An arginine, set between a proline and a cysteine in a loop near the N terminus, marked the binding site on the DUF2007 domain-containing protein from Clostridia incertae sedis. Neighbouring loops and short stretches of strand completed the site, and the binder was a nanobody. All structures and outcomes described here came from computation, and no affinity was measured.

Target sequence: MLYCPRCSLLAEGTCPQCGGKVREPRENDPVLFARTDALHAAMLEPLLEEEQIPSSRGATVGAAFAMDGGMPMEEIRLYVPYGAYARALELLETIEGAPADEP

Starting nanobody: QVQLVESGGGSVQAGGSLRLSCAASGNTDDVVGMGWFRQGPGKEREGVASIQLRPGLPYYTDSVKGRFTISQDNAKNTIYLQMNSLKPEDTAMYFCAGQDYDGYFGLSPPNYSYWGRGTQVTVSS

Here is the predicted structure of the unmutated complex.
């Protein structure tokens, strides 16, 4: 598993977004772990904060590289440090599997 | 080779605002992050704010949170620092810095490879 420091993405080889160079991920590298909606982001961010995992949202309207064509950007991109990536994915799966009927 | 040129420094009264700009030129594809650092008289250089350029992720030192905003214009290879509610302790030479693929993200000066010459900000009581 490699890391694109330009796009903040994990990659198997070159970056899937920019095709650029990759390196070994470091514990504090911010990594995209979720492309989600505003409701799930609002649920997930407090859970991350409770576990003292810092998180950040990427630029939503300024993401020009992804949406050159006028398509609306309704998704929220969430980033966490690589050292917390696996835990952040677990929390995401819990929330995405639990609308009104998840026990 | 990356060149960074700061502008927008000057003198202002406490409570005032300034906006710094830093334009990057040269091999800017090698730059993954940029930031603002400052050095006051007799002090070590310290990180103020940084941004990862593609995802747009900002970082701020605690003393400027809520007062300073880092932003970018990727079409112009430029970052900005909007400084509001300025205090005399914000007086310093402000430097723009750029970070290559091998740098650790954050606000630590040794992790930045490219540096501008700085622009002076002076905040009067």
């Amino acid at each position: 598993m490699l890391y694109c420091p330009r796009c903040s993405l994990l990659a198997e080889g070159t970056c899937p977004q920019c095709g650029g160079k990759v390196r070994e991920p470091r514990e504090n590298d911010p990594v995209l772990f979720a492309r989600t909606d505003a409701l799930h982001a609002a649920m997930l961010e407090p859970l991350l904060e409770e576990e003292q995992i810092p998180s950040s949202r990427g630029a939503t309207v300024g993401a020009a590289f992804a949406m050159d064509g006028g398509m609306p950007m309704e998704e929220i991109r969430l980033y966490v440090p690589y050292g917390a990536y696996a835990r952040a994915l677990e929390l995401l799966e819990t929330i995405e599997g639990a609308p009104a009927d998840e026990p | 080779q990356v060149q960074l040129v700061e502008s927008g420094g000057g003198s202002v009264q406490a409570g005032g605002s300034l906006r710094l700009s830093c334009a990057a030129s040269g091999n800017t594809d090698d730059v993954v992050g940029m930031g603002w650092f400052r050095q006051g008289p007799g002090k070590e250089r310290e990180g103020v704010a940084s941004i990862q350029l593609r995802p747009g992720l900002p970082y701020y030192t605690d003393s400027v949170k809520g007062r300073f905003t880092i932003s970018q214009d990727n079409a112009k290879n430029t970052i900005y620092l909007q400084m509001n509610s300025l205090k005399p302790e914000d007086t310093a030479m402000y430097f723009c810095a750029g970070q290559d693929y091998d740098g650790y993200f954050g606000l630590s000066p040794p992790n930045y490879s490219y540096w501008g010459r700085g622009t002076q900000v002076t905040v009067s009581s």

Residues were numbered sequentially along each chain, without an antibody numbering scheme. Initially, the binder's CDR1 lay against target Pro5 and Arg6, CDR2 reached from Arg6 to Pro30 and Tyr79, and CDR3 met Lys21, Arg23 and Arg26. Each variant was made from the running best, at first the starting nanobody, and compared with it.

Carrying Q52R in CDR2, the binder was predicted to attach far less firmly, and the replacement was dropped. Gln52 had hydrogen-bonded to target Ser8 and rested against Pro30. With arginine, no reliable binding arrangement emerged, so there were no new contacts to interpret.

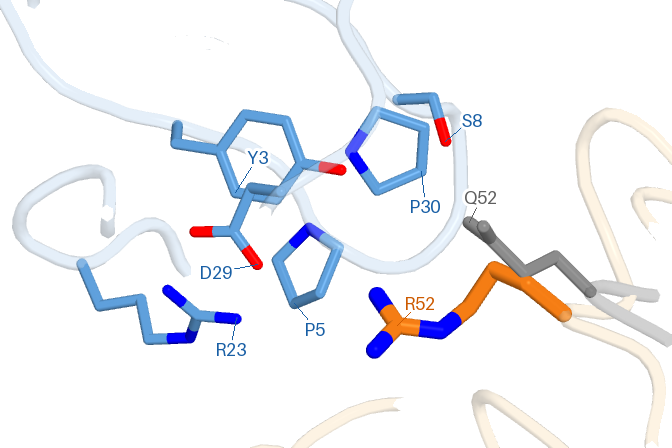
Q52R near target Ser8 and Pro30, with the old side chain gray, the new one orange and target residues blue. These views use one predicted model apiece and draw its polar contacts as dashes; only those that persist from model to model count as bonds in the text.

Per the model, R54G in CDR2 probably enhanced recognition of the target, and this variant became the running best. Arg54 had touched target Arg6 and Cys7, bringing like charges together. Glycine removed that presumed repulsion and formed a main-chain hydrogen bond with Arg6. In CDR1, the backbone of Val31 also bonded to Arg6, and Asp30 met target Lys21.

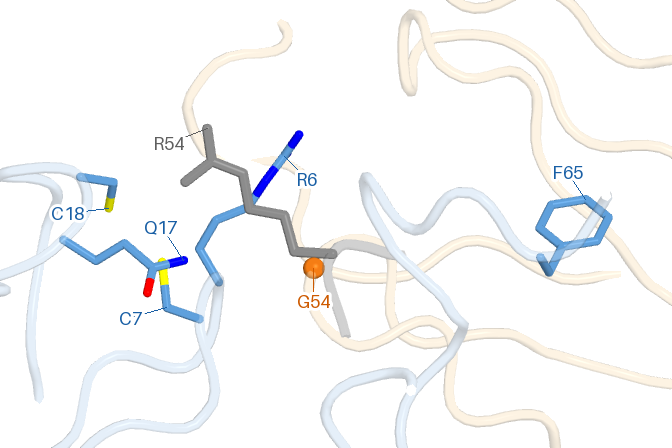
R54G beside target Arg6 and Cys7.

In the Y101E variant, predicted recognition was poorer than in the running best. This CDR3 position kept its contact with target Lys21 and its backbone bond to Arg23, and the glutamate added a salt bridge to Lys21. Binder Asp30, however, lost contact with that lysine. The new charge pair apparently did not compensate for this and for the missing aromatic ring.

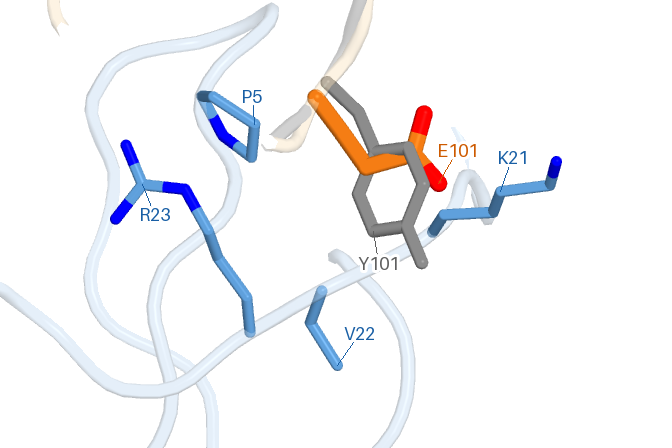
Y101E with target Lys21 and Arg23.

The Q52R form of the binder, now containing Gly54, was modelled to grip about as tightly as the running best, and was not retained. Where glutamine had touched target Pro30, arginine formed a salt bridge with target Asp29 but approached the positive Arg23, effects that may have cancelled. The contrast with its earlier result suggested that tolerance of Arg52 depended on position 54.

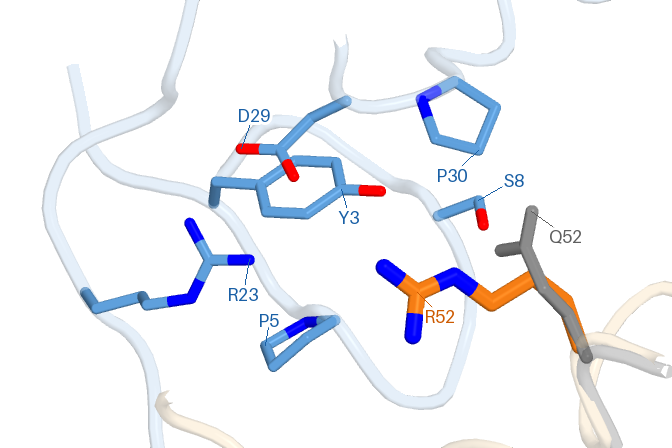
Q52R with target Arg23, Asp29 and Pro30.

It seemed from the prediction that G54F and P55V together were strongly unfavorable to binding. Phe54 lay against target Arg6 and Cys7 without the glycine's main-chain bond. Val55 still touched Tyr79 but lacked the proline's contact with Ser8 and backbone bond to Ala59. The links from binder Asp30 and Val31 to the target also disappeared. The blame could not be divided between the replacements.

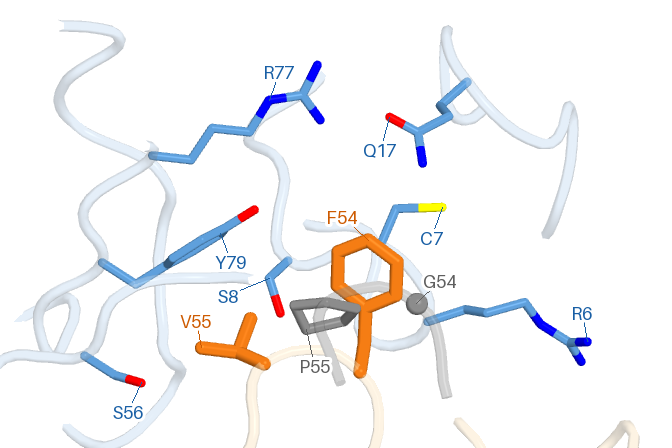
G54F and P55V with target Arg6, Cys7, Ser8 and Tyr79.

Variant D102P behaved in the model as a compromised binder. In CDR3, Asp102 had made a backbone hydrogen bond to target Arg26, whereas proline lay against Tyr3, Pro5 and Pro30 in a different binding arrangement. Proline restricts the backbone and lacks an amide hydrogen, which may have disturbed the loop's fit along Arg26.

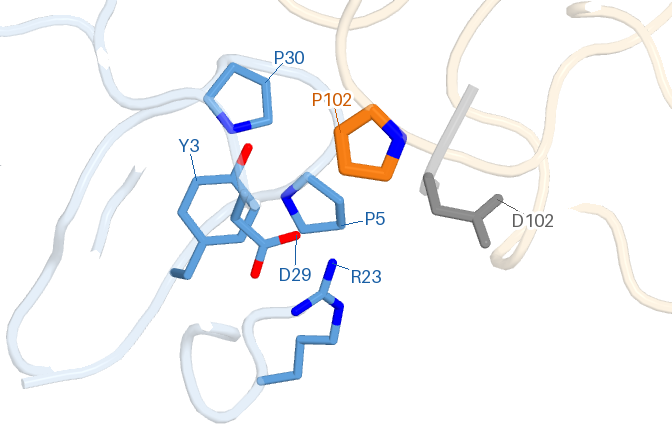
D102P near target Tyr3, Pro5 and Pro30, with the old binder superimposed on the new pose.

With G54A, the binder was expected to attach less firmly. Alanine touched target Cys7, but the main-chain bond to Arg6 was lost, as were contacts from binder Asp30, Leu57 and Phe105. A new salt bridge from binder Asp29 to Arg6 did not offset this. Even a methyl group seemed to hinder the close backbone approach that glycine allowed.

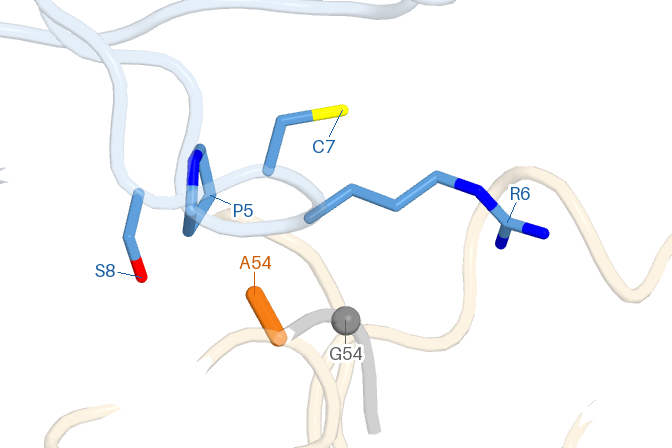
G54A beside target Arg6 and Cys7.

According to the model, Q52R combined with G54W probably impaired recognition severely. The former contacts with target Pro30 and Arg6 had no dependable counterpart, because no convincing complex was obtained. Since Q52R alone had been neutral in this background, the bulky tryptophan was the likelier cause, alone or in concert with the arginine.

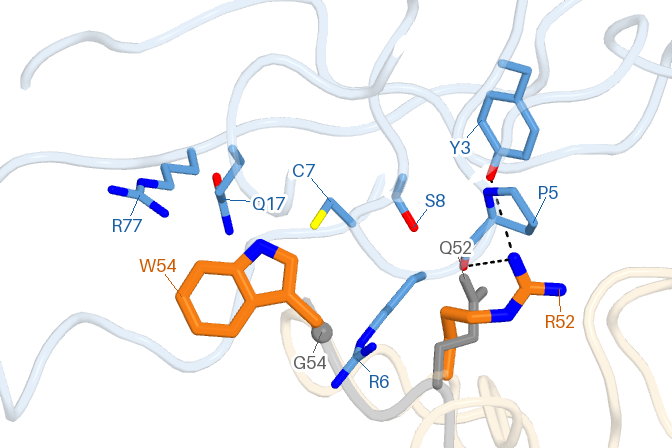
Q52R and G54W near target Pro5, Arg6, Cys7 and Ser8.

In the variant pairing Q52R with L107M, computed recognition improved, and both replacements entered the running best. Arg52 kept the glutamine's contact with target Pro30, hydrogen-bonded to Tyr3 and the Pro5 backbone, and formed a salt bridge with target Asp29, although it remained near Arg23. Neither leucine nor methionine at CDR3 position 107 touched the target consistently. Q52R alone had brought no gain and L107M was never tested alone, so the benefit could be assigned only to the pair.

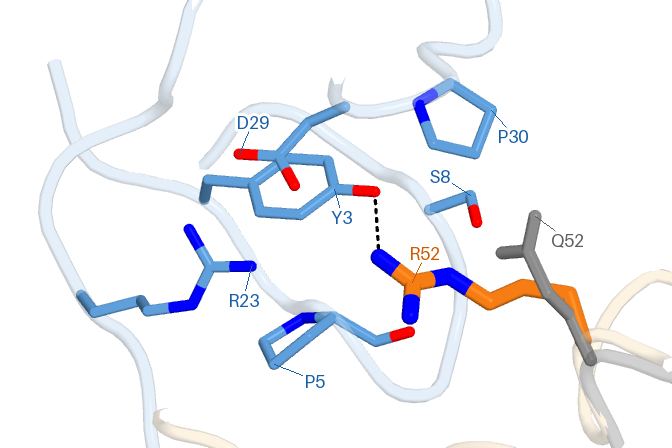
Q52R with target Tyr3, Pro5, Arg23, Asp29 and Pro30.

The L57I form was predicted to grip the target more tightly and became the running best. In CDR2, leucine had rested against target Pro30 and Tyr79, while isoleucine met Ser56 and Tyr79, its branched shape perhaps fitting this surface better. Binder Arg52 meanwhile lost both its proximity to Arg23 and its salt bridge with target Asp29, so that bridge appeared dispensable.

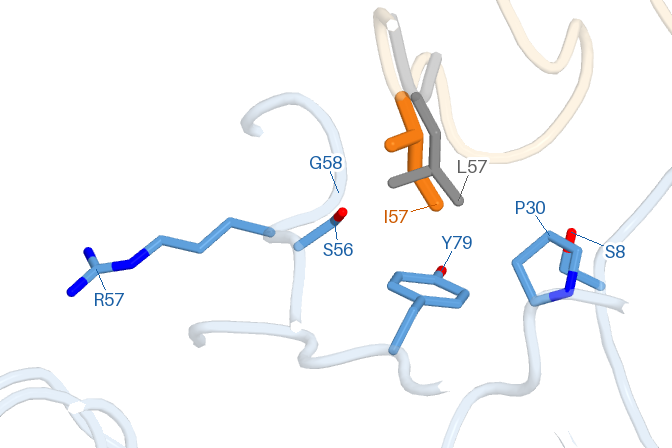
L57I among target Pro30, Ser56 and Tyr79.

Placed together in the running best, R52Y and Y104D appeared highly unfavorable to predicted binding. Tyr52 touched target Pro30 as arginine had, but binder Pro55 lost contact with Cys7. In CDR3, Asp104 exchanged the tyrosine's packing against target Arg26 for a salt bridge. An aromatic face may suit that arginine better, although neither replacement was isolated.

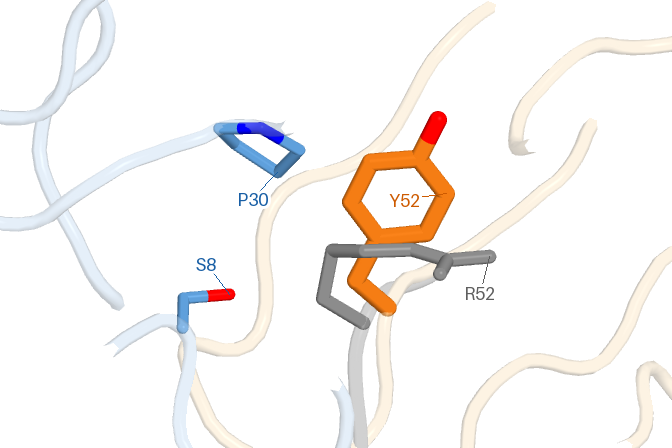
R52Y near target Ser8 and Pro30.

Variant T28L behaved computationally as a binder roughly equivalent to the running best, and was set aside. The backbone of Thr28, in CDR1, had hydrogen-bonded to target Arg6, which leucine only grazed. That bond evidently contributed little.

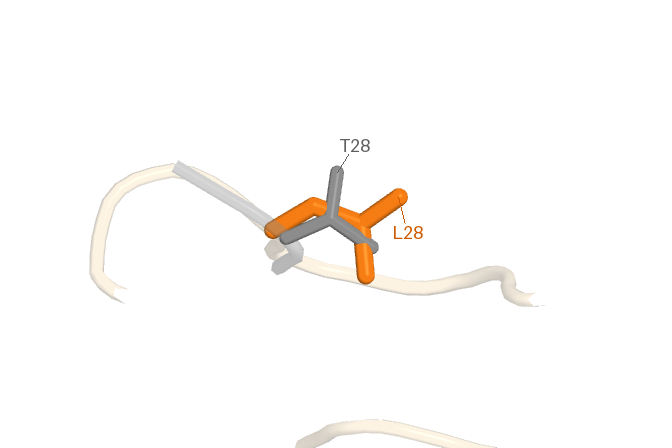
T28L, with no target residue near enough to be drawn.

Carrying N111G, the binder was expected to attach with about equal firmness, and the running best stood. Neither residue at this CDR3 position made a stable contact with the target. The bond from binder Thr28 to Arg6 vanished again without apparent cost.

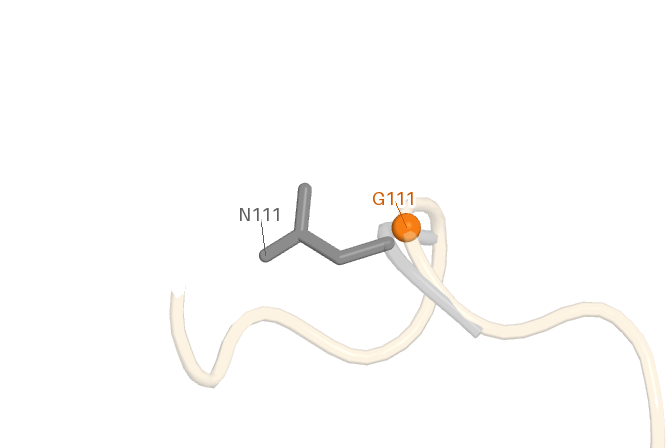
N111G, shown without target residues because none lay close enough.

Per the model, F105Y in CDR3 probably impaired recognition. Both rings lay against target Asn28 and Pro30, and binder Arg52 regained its salt bridge with target Asp29 along with its proximity to Arg23. The contacts did not clearly explain the decline, though the added hydroxyl may have been poorly accommodated.

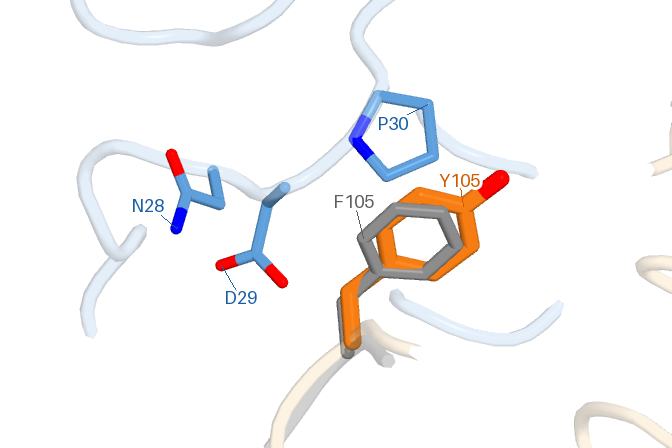
F105Y against target Asn28 and Pro30.

In the F105P variant, predicted recognition was far poorer than in the running best. Proline touched target Pro30 but no longer Asn28. Binder Gly103 lost its backbone bond to Arg26, and contacts from Asp30 and Pro55 also went. Removing the aromatic ring while constraining the backbone probably unsettled CDR3.

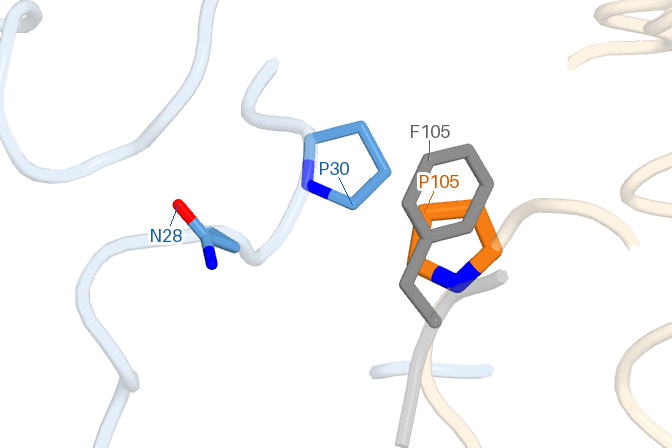
F105P near target Asn28 and Pro30, with the old binder superimposed on the new pose.

The form bearing G56A and I57A in CDR2 was modelled to grip much less tightly. Binder position 56 only brushed target Ala59 before and after. Ala57 scarcely reached target Ser56 and Arg57, and had lost the isoleucine's contact with Tyr79. The missing hydrophobic bulk was a plausible cause, but a cost from replacing the flexible glycine could not be excluded.

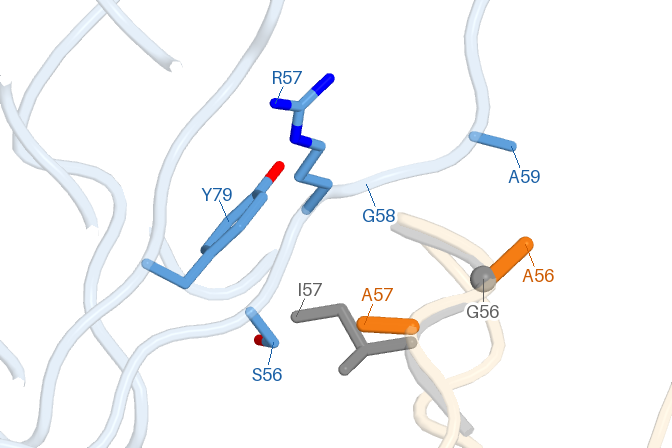
G56A and I57A with target Ser56, Arg57, Ala59 and Tyr79.

The best design overall carried Q52R, R54G, L57I and L107M. It was predicted to bind far better than the starting nanobody, with a confidently modelled interface.

Final nanobody: QVQLVESGGGSVQAGGSLRLSCAASGNTDDVVGMGWFRQGPGKEREGVASIRLGPGIPYYTDSVKGRFTISQDNAKNTIYLQMNSLKPEDTAMYFCAGQDYDGYFGMSPPNYSYWGRGTQVTVSS

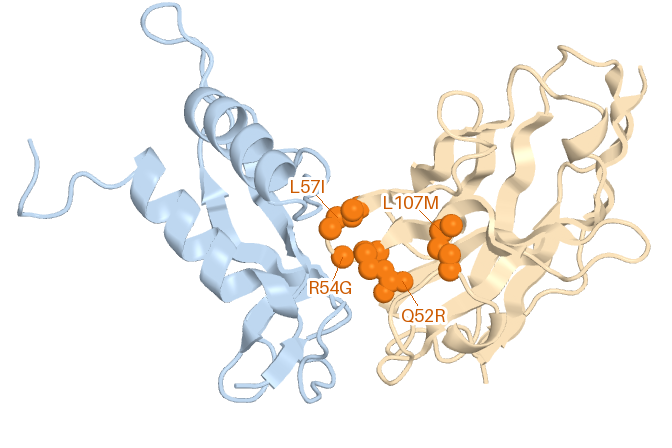
The final complex, with the target pale blue, the binder pale orange and the side chains changed from the start as orange spheres.

The predictions favored a binder that met target Arg6 largely through backbone hydrogen bonds, from CDR1 and from a glycine at position 54. Every variant with a side chain at 54 fared worse. Binder Pro55 and a substantial aliphatic residue at 57, preferably isoleucine, covered target Tyr79. Arg52 lay against Pro30, but was favored only alongside Gly54 and Met107. In CDR3, the preferred arrangement had Tyr101 against target Lys21, Asp102 and Gly103 bonded to Arg26, Tyr104 resting on that arginine, and Phe105 over Asn28 and Pro30. Binder positions 28 and 111 tolerated the replacements tried. The predictions argued against proline at 102 or 105, a hydroxyl on Phe105, and trading the CDR3 tyrosines for acidic residues, even where the basic target offered a salt bridge in return.